Q: Which surface of the target does this nanobody cover? The target is the small subunit of pivalyl-CoA mutase from unclassified Lachnospiraceae, or possibly one domain of it.

Target: MRKIRILVAKVGCDIHERGALTMMTVYRDAGMETIYTGRFQSEEGVVNAAINENVDFISVSDLTGSLVIICKKLMDGLKEQGAENDIHVICGGIITDSDREQLEAMGVLGAFGTGYPAEKTVEFIQDYMKDKLD

Starting nanobody: QVQLQESGGGLVQAGGSLRLSCAVSGSIVRYLDMDWYRQAPGKQRELVASLSFSGRTNYADSVKGRFTITRDNAKNTVYLQMNSLKPEDTAVYYCHADRPAFPRSDGSNEYWGQGTQVTVSS

The two are predicted to dock like this:
Amino acid sequence: MRKIRILVAKVGCDIHERGALTMMTVYRDAGMETIYTGRFQSEEGVVNAAINENVDFISVSDLTGSLVIICKKLMDGLKEQGAENDIHVICGGIITDSDREQLEAMGVLGAFGTGYPAEKTVEFIQDYMKDKLD
Amino acid sequence: QVQLQESGGGLVQAGGSLRLSCAVSGSIVRYLDMDWYRQAPGKQRELVASLSFSGRTNYADSVKGRFTITRDNAKNTVYLQMNSLKPEDTAVYYCHADRPAFPRSDGSNEYWGQGTQVTVSS
């Protein structure tokens, strides 16, 4: 049974790295293989890294209010590469009710705002992958 | 907000079949953990069938092999197919949803329908 592989990404101008690094620790402690992009990545760069690393998830966070735009570009990039059914996007940061509707509609797998317990995000990922790790 | 509306209940003879529907608005059914519960007069509400966001199903022992939960993403609807009905299946059936993929920060993630009556005559 293989480990879940997850790419943790920061895109654009967002300097708020602490949440991403915290989630890396949480994912790793839950037995996942984690890869961190560093800050200031392009959406195209994140998609390319995700494909090259053969990850199950892109975990992207944004505290600048640009999450919907970022996730749209990630989803479009995955479609362009034919990977939209193999690599799932989950996201976090500042998320309004309107953002949730848009993220759901574009096919993002899950969205977990600031203050949501990190262990519950892990439980969601593990539950989703439970029958997929052969 | 997420709303659930059941339909398809009614009176049916023992051995017959019914299909319950739960129409979902305010969310995409694909992202929901969907359940059917039932409550017979004088009894506690009990879980009948569940269909997780990831596609896993579970059934109460009393209905296993007779009931099937499915979802139709195009119609944004969940179904409970009930076959080989017995008088003890008589109850109000409730649709229930949990939205694990897009939780609000306050943890309010559960939604209930109004219920639909199923009556199985002998």
């Amino acid at each position: 049974m293989r480990k879940i592989r997850i790419l943790v990404a920061k895109v654009g101008c967002d300097i708020h790295e602490r949440g991403a690094l915290t989630m890396m620790t949480v994912y790793r402690d839950a037995g996942m293989e984690t890869i961190y992009t560093g800050r200031f990545q392009s959406e195209e760069g994140v998609v390319n890294a995700a494909i090259n690393e053969n990850v199950d998830f892109i975990s992207v966070s944004d505290l600048t209010g640009s999450l919907v735009i970022i996730c749209k570009k990630l989803m479009d990039g995955l479609k362009e590469q034919g990977a939209e059914n193999d690599i799932h996007v989950i996201c976090g940061g500042i998320i309004t009710d309107s953002d949730r509707e848009q993220l759901e509609a574009m096919g993002v797998l899950g969205a977990f705002g600031t203050g949501y317990p990190a262990e519950k995000t892990v439980e969601f990922i593990q539950d989703y992958m439970k029958d997929k790790l052969d | 907000q997420v709303q659930l509306q059941e339909s398809g209940g009614g009176l049916v003879q023992a051995g017959g079949s019914l299909r319950l529907s739960c129409a979902v608005s305010g969310s995409i059914v694909r992202y929901l953990d969907m359940d059917w519960y039932r409550q017979a007069p004088g009894k506690q509400r009990e879980l009948v069938a569940s269909l997780s966001f990831s596609g896993r199903t579970n059934y109460a022992d009393s209905v296993k092999g007779r009931f099937t939960i499915t979802r139709d993403n195009a119609k944004n609807t969940v179904y409970l197919q009930m076959n080989s009905l017995k008088p003890e299946d008589t109850a109000v059936y409730y649709c229930h949803a949990d939205r694990p993929a897009f939780p609000r920060s306050d943890g309010s993630n559960e939604y209930w329908g109004q219920g639909t009556q199923v009556t199985v005559s002998s």

A: It covers a short strand and the neighbouring helices and loops. The target offers hydrophobic side chains there, including Leu109, Phe112 and Phe124, bordered by the acidic Asp97, Glu104, Asp127 and Asp131. Numbering is sequential along each chain and follows no antibody scheme. All structures and outcomes here are computed predictions, plausible but unverified by measurement.

Q: In the first trial, is binding preserved with Y31W in the binder's CDR1?

A: No, it is predicted to be reduced. Binder Tyr31 lies against target Glu104, Val108 and Leu109 and hydrogen-bonds to the Val108 backbone. Tryptophan is bulkier and lacks the hydroxyl, so it may fit poorly, but the variant has no reliable pose to show this.

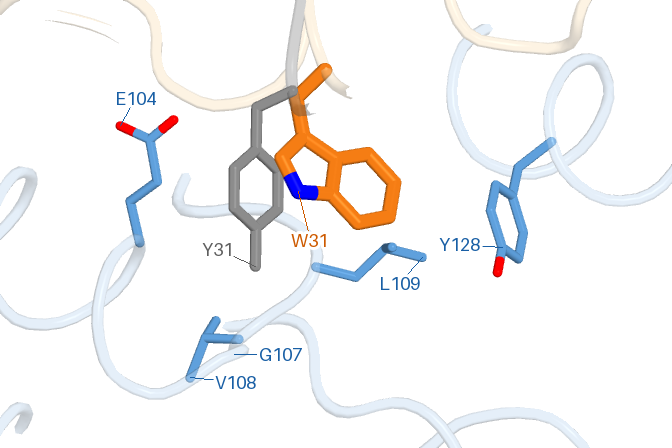
Y31W is shown with the old side chain in gray, the new one in orange, and target residues including Glu104, Val108 and Leu109 in blue. The close-ups each come from a single predicted structure, whose polar contacts are dashed; a bond that most other predictions lack is treated as absent in the text.

Q: Is the combination of I28D, S54T and R104M neutral for binding?

A: No, it is modelled as detrimental. Originally, binder Ile28 touches target Glu104, binder Ser54 touches target Tyr128, and binder Arg104 forms a salt bridge with target Asp97. The new arrangement is uncertain. Placing an acid beside Glu104 or removing the salt bridge could each hurt.

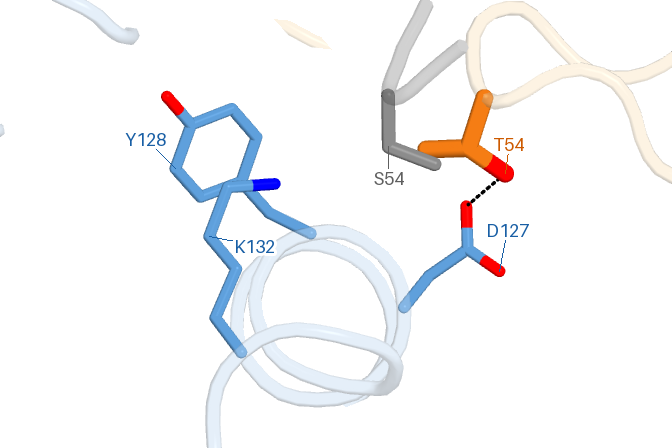
S54T is shown near target Asp127, Tyr128 and Lys132.

Q: Is R30Y tolerated without loss of affinity?

A: No, predicted affinity falls. Binder Arg30, in CDR1, makes no lasting contact with the target, and the variant cannot be placed confidently, so the contacts leave this unexplained.

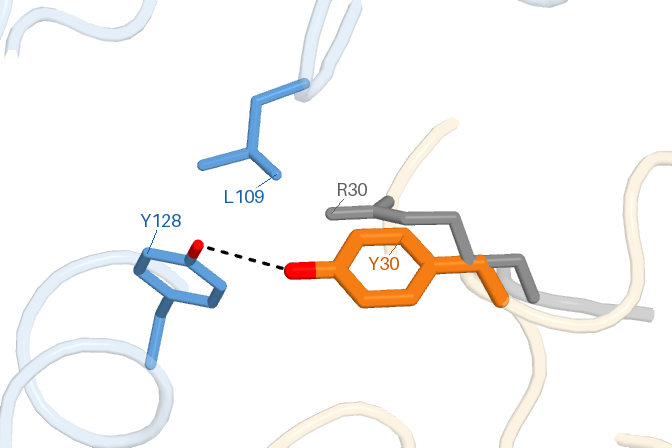
R30Y is shown with target Leu109 and Tyr128.

Q: Compared with the best design so far, still the original, does R30Y with A101Y improve binding?

A: No, computed binding declines sharply. Binder Ala101, in CDR3, pairs its backbone with that of target Ala111 and rests on target Phe124. No dependable pose emerges, but R30Y alone costs less, which suggests that tyrosine crowds this close backbone pairing.

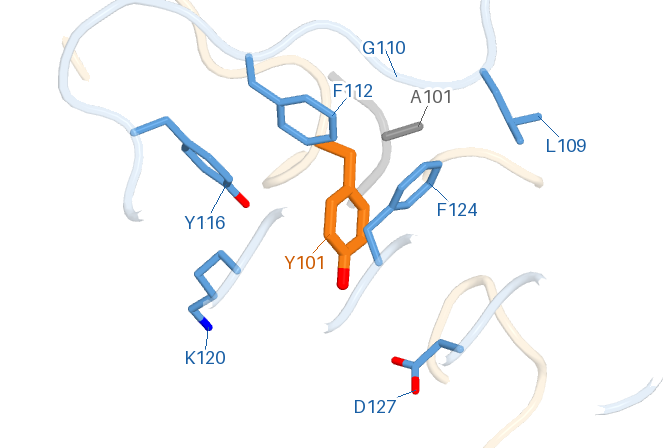
A101Y is shown among target residues including Phe112, Tyr116 and Phe124.

Q: Is binding preserved in the S105E variant?

A: Yes, it is essentially preserved in the prediction. Binder Ser105, in CDR3, only grazes target Arg100. Glutamate lies along the target's Gly113 and Gly115 and hydrogen-bonds to the backbone of Thr114 and Gly115. These extra contacts bring no clear benefit, and the change is not kept.

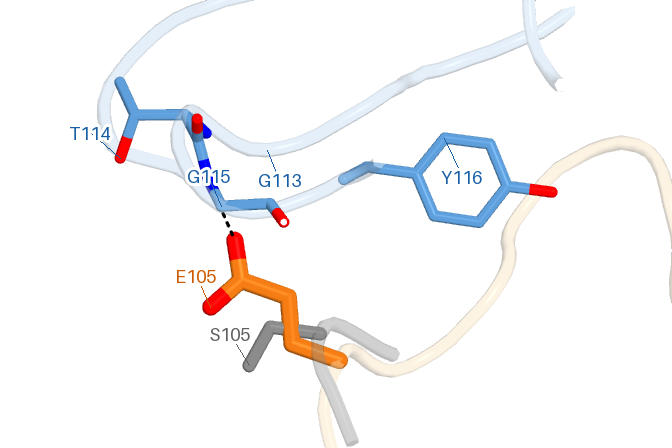
S105E is shown beside target Gly113, Thr114, Gly115 and Tyr116.

Q: Are R56S and P100I together neutral?

A: Yes, they are predicted to be neutral, and neither is kept. In CDR2, binder Arg56 forms salt bridges with target Asp127 and Asp131, whereas serine only hydrogen-bonds to target Lys130. In CDR3, isoleucine covers target Phe124 as proline does. Gains elsewhere, such as binder Phe102 reaching target Val108, may offset the lost bridges.

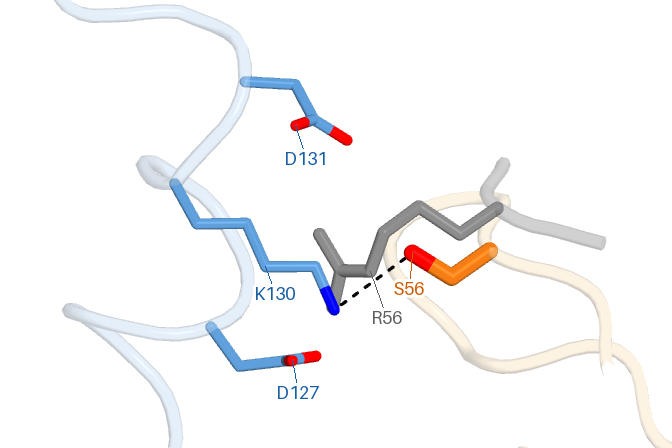
R56S is shown with target Asp127, Lys130 and Asp131.

Q: Are P100V and S105D tolerated without loss of affinity?

A: Yes, and predicted affinity even improves, so both carry forward. Binder Val100 keeps the contact with target Phe124, while binder Asp105 settles against target Gly113 and Gly115, hydrogen-bonding to the latter's backbone. Binder Tyr31 loses its hydrogen bond. Glycines leave the backbone accessible, which may suit a short carboxylate, but neither change can be credited alone.

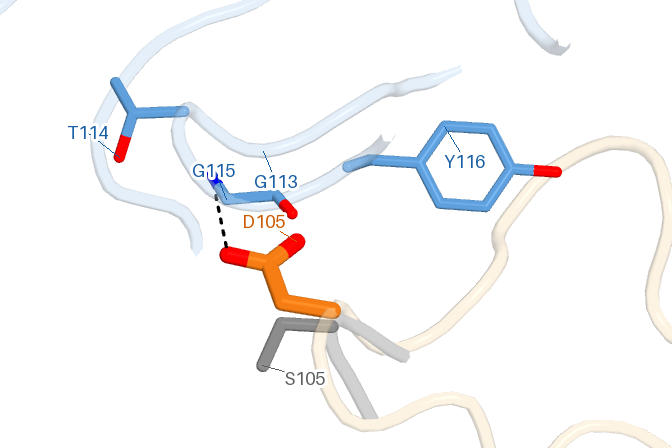
S105D is shown beside the target stretch from Gly113 to Tyr116.

Q: Against this new best design, does F102W improve binding?

A: No, modelled binding drops steeply. Binder Phe102, in CDR3, nestles among the target's Arg100, Leu103, Glu104 and the stretch from Val108 to Ala111. The variant has no trustworthy pose, and the larger ring may simply not fit this pocket.

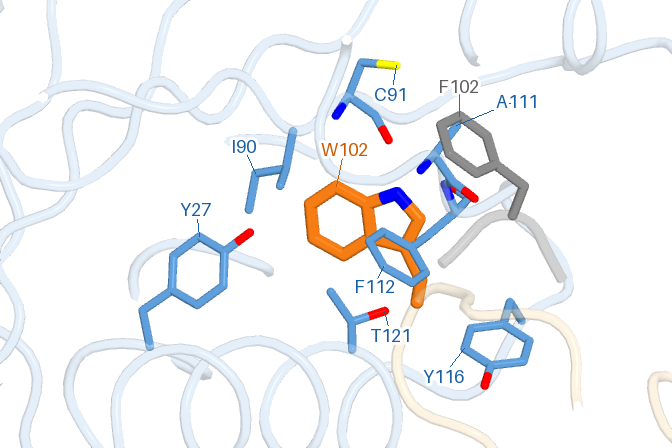
F102W is laid onto the earlier design's pose, with target residues including Ala111, Phe112 and Tyr116.

Q: Is binding preserved with D105R?

A: No, it is predicted to weaken. Arginine still reaches the target loop, bonding to the backbone of Thr114 instead of Gly115, but leaves Gly113. Binder Ile28 also loses its backbone hydrogen bond to target Glu104. A long, positive side chain seems to suit this site less than a short acid.

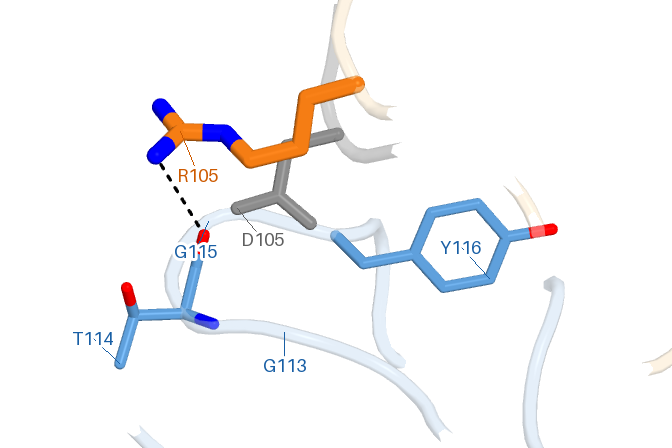
D105R is shown with target Gly113, Thr114, Gly115 and Tyr116.

Q: Is I28S with S54G neutral for binding?

A: No, it is computed to be strongly detrimental. Binder Ser28 scarcely reaches target Glu104, and the hydrogen bonds to it from binder positions 27 and 28 disappear. Binder Gly54 gains a backbone hydrogen bond to target Asp127, but binder Arg56 loses its bridge to target Asp131. Either disturbance could contribute.

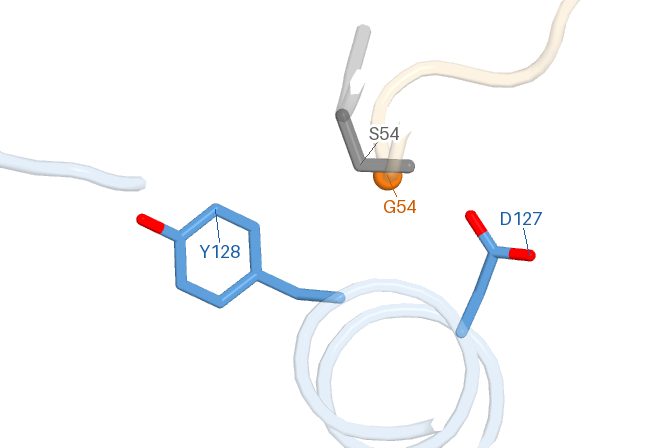
S54G is shown near target Asp127 and Tyr128.

Q: Is Y31T tolerated without loss of affinity?

A: Yes, and affinity is even expected to rise, so the change is kept. By now binder Tyr31 only leans on target Glu104. Threonine keeps that contact and adds a hydrogen bond, probably because its short side chain puts a hydroxyl near the carboxylate. Binder Ser54 also settles against target Tyr128.

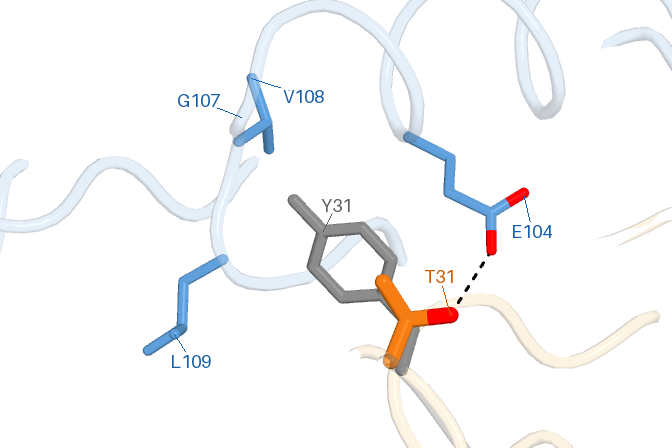
Y31T is shown with target Glu104, Gly107, Val108 and Leu109.

Q: Compared with the best design so far, does S108D improve binding?

A: No, predicted binding is on a par, and the change is left out. Neither serine nor aspartate at this binder CDR3 position holds a contact with the target.

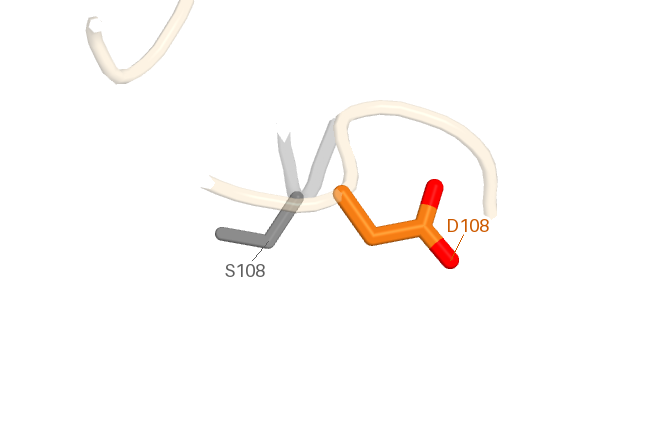
S108D is shown with no target residue close enough to draw.

Q: Is binding preserved with I28S and T31V?

A: No, the model has it reduced. Valine matches threonine's shape and still touches target Glu104, but has no hydroxyl to bond with it. Binder positions 27 and 28 lose their hydrogen bonds to Glu104 too, so the cost may come from giving up all these polar contacts together.

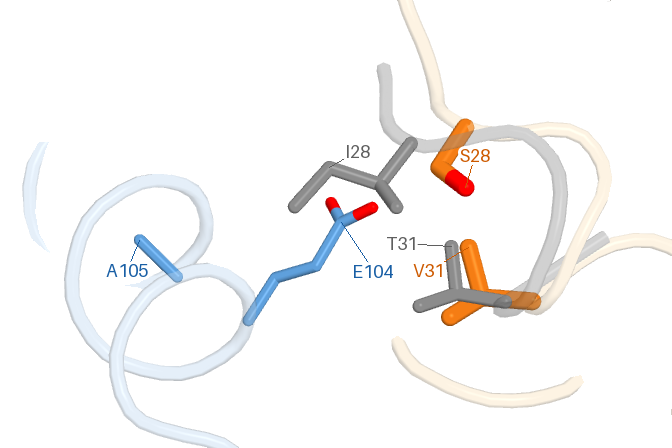
I28S and T31V are shown near target Glu104 and Ala105.

Q: Are I28S, S54N and R104K neutral as a set?

A: No, they are predicted to be very detrimental. Yet binder Ser28 keeps the backbone bond to target Glu104, binder Asn54 adds a bond to the backbone of target Asp127, and binder Lys104 still pairs with target Asp97. Glu104 does lose the isoleucine's packing and its salt bridge with binder Arg99, though the contacts hardly explain so large a fall.

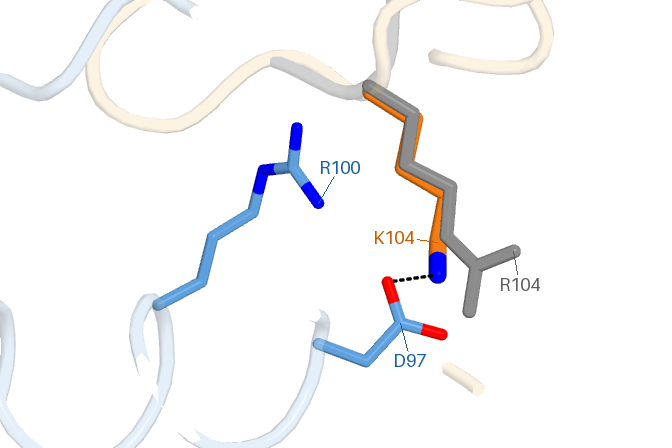
R104K is shown with target Asp97 and Arg100.

Q: Is F102R tolerated without loss of affinity?

A: No, a large loss is predicted. The variant cannot be positioned with confidence, but replacing the binder's phenyl ring with a charged chain likely suits neither the shape nor the hydrophobic lining of the pocket around target Leu103 and Val108.

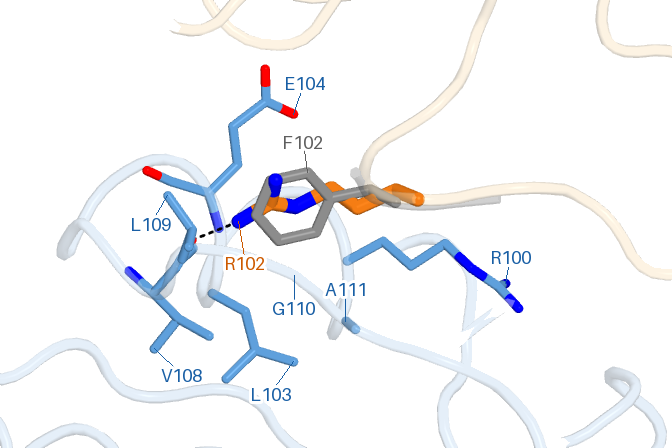
F102R is shown among target residues including Arg100, Leu103, Glu104 and Val108.

Q: Do I28S, L32Y and S52R improve on the best design so far?

A: Yes, predicted binding improves, and all three carry forward. In CDR2, binder Ser52 has no steady partner, whereas arginine forms a salt bridge with target Asp127. Binder position 32 stays out of contact, and Ser28 only brushes target Glu104, which loses its hydrogen bonds from CDR1. The new bridge plausibly outweighs those losses, but no variant isolates it.

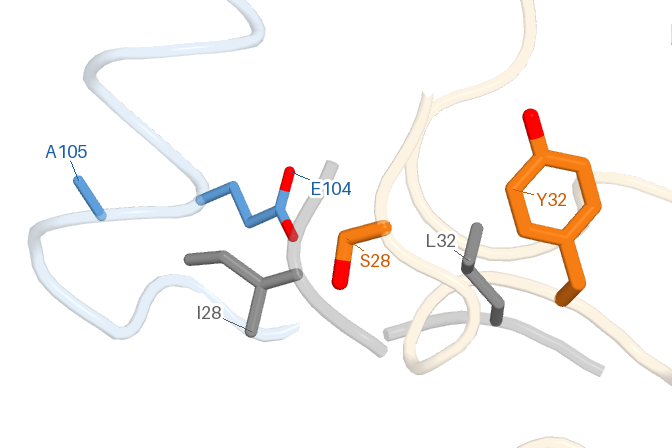
I28S and L32Y are shown with target Glu104 and Ala105.

Q: Is binding preserved with T31Y, V100S and A101P?

A: No, it is greatly reduced in the prediction. Binder Thr31 touches target Glu104, and binder Val100 and Ala101 cover target Phe124. The variant's pose is unresolved. Proline lacks the amide hydrogen that pairing with target Ala111 may need, serine is less hydrophobic than valine, and tyrosine reverses an earlier gain, so any of them could matter.

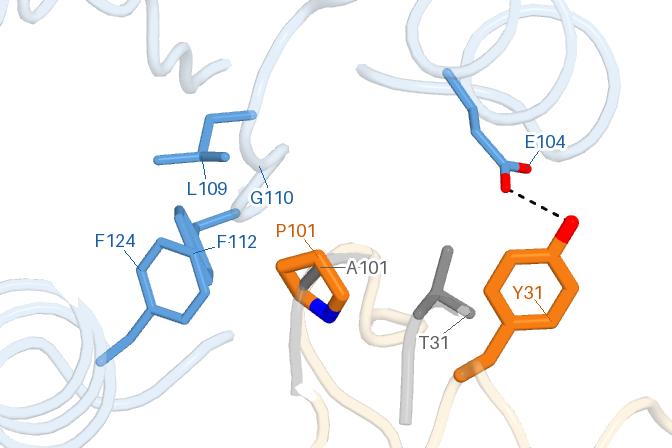
A101P and T31Y are shown with target residues including Glu104, Phe112 and Phe124.

Q: Is R56I with A101V neutral?

A: No, it is modelled as highly detrimental, with no reliable pose. Isoleucine cannot replace binder Arg56's salt bridges to target Asp127 and Asp131, and branched valine may crowd the pairing with target Ala111. Losing Arg56 is tolerated alongside P100I, which casts suspicion on the valine without proving it responsible.

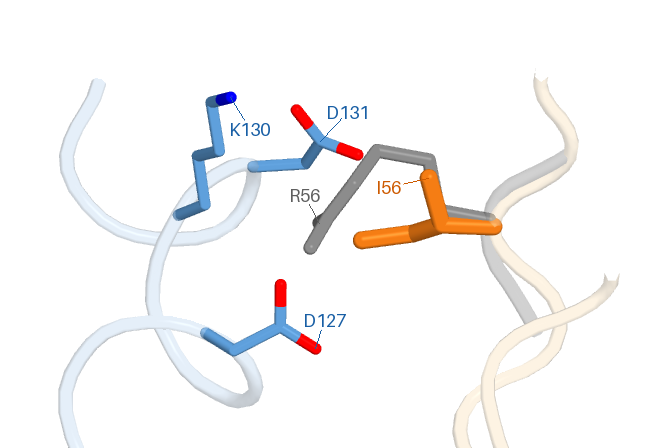
R56I is laid onto the earlier design's pose, with target Asp127, Lys130 and Asp131.

Q: Which design is best overall?

A: The one carrying I28S, Y31T, L32Y, S52R, P100V and S105D, which is predicted to bind far better than the start.

Final nanobody: QVQLQESGGGLVQAGGSLRLSCAVSGSSVRTYDMDWYRQAPGKQRELVASLRFSGRTNYADSVKGRFTITRDNAKNTVYLQMNSLKPEDTAVYYCHADRVAFPRDDGSNEYWGQGTQVTVSS

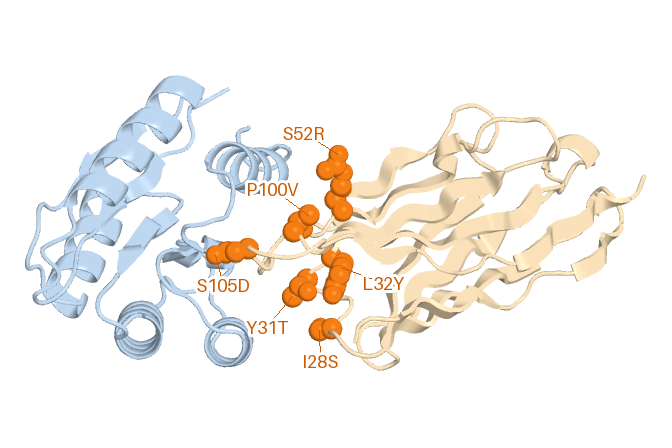
The whole final complex is shown with the target in pale blue, the binder in pale orange, and side chains that differ from the start as orange spheres.

Q: What does this target want from a binder?

A: The predictions favor a closely fitted hydrophobic centre. Binder Phe102 fills the pocket by target Leu103, binder Ala101 pairs with the target strand, and binder Val100 and Phe53 cover target Phe124. Binder Pro103 rests on target Phe112 and Tyr116.

Around that centre, they favor positive side chains facing the acids: binder Arg52 and Arg56 at the target's Asp127 and Asp131 patch, and binder Arg104 at target Asp97. They also prefer threonine to a large ring at binder position 31, beside target Glu104, and aspartate to arginine at position 105, against the target's glycines.

Above all, they argue against a larger ring or a positive charge at binder position 102. Replacing binder Ala101 also looks risky, although each such change comes with others.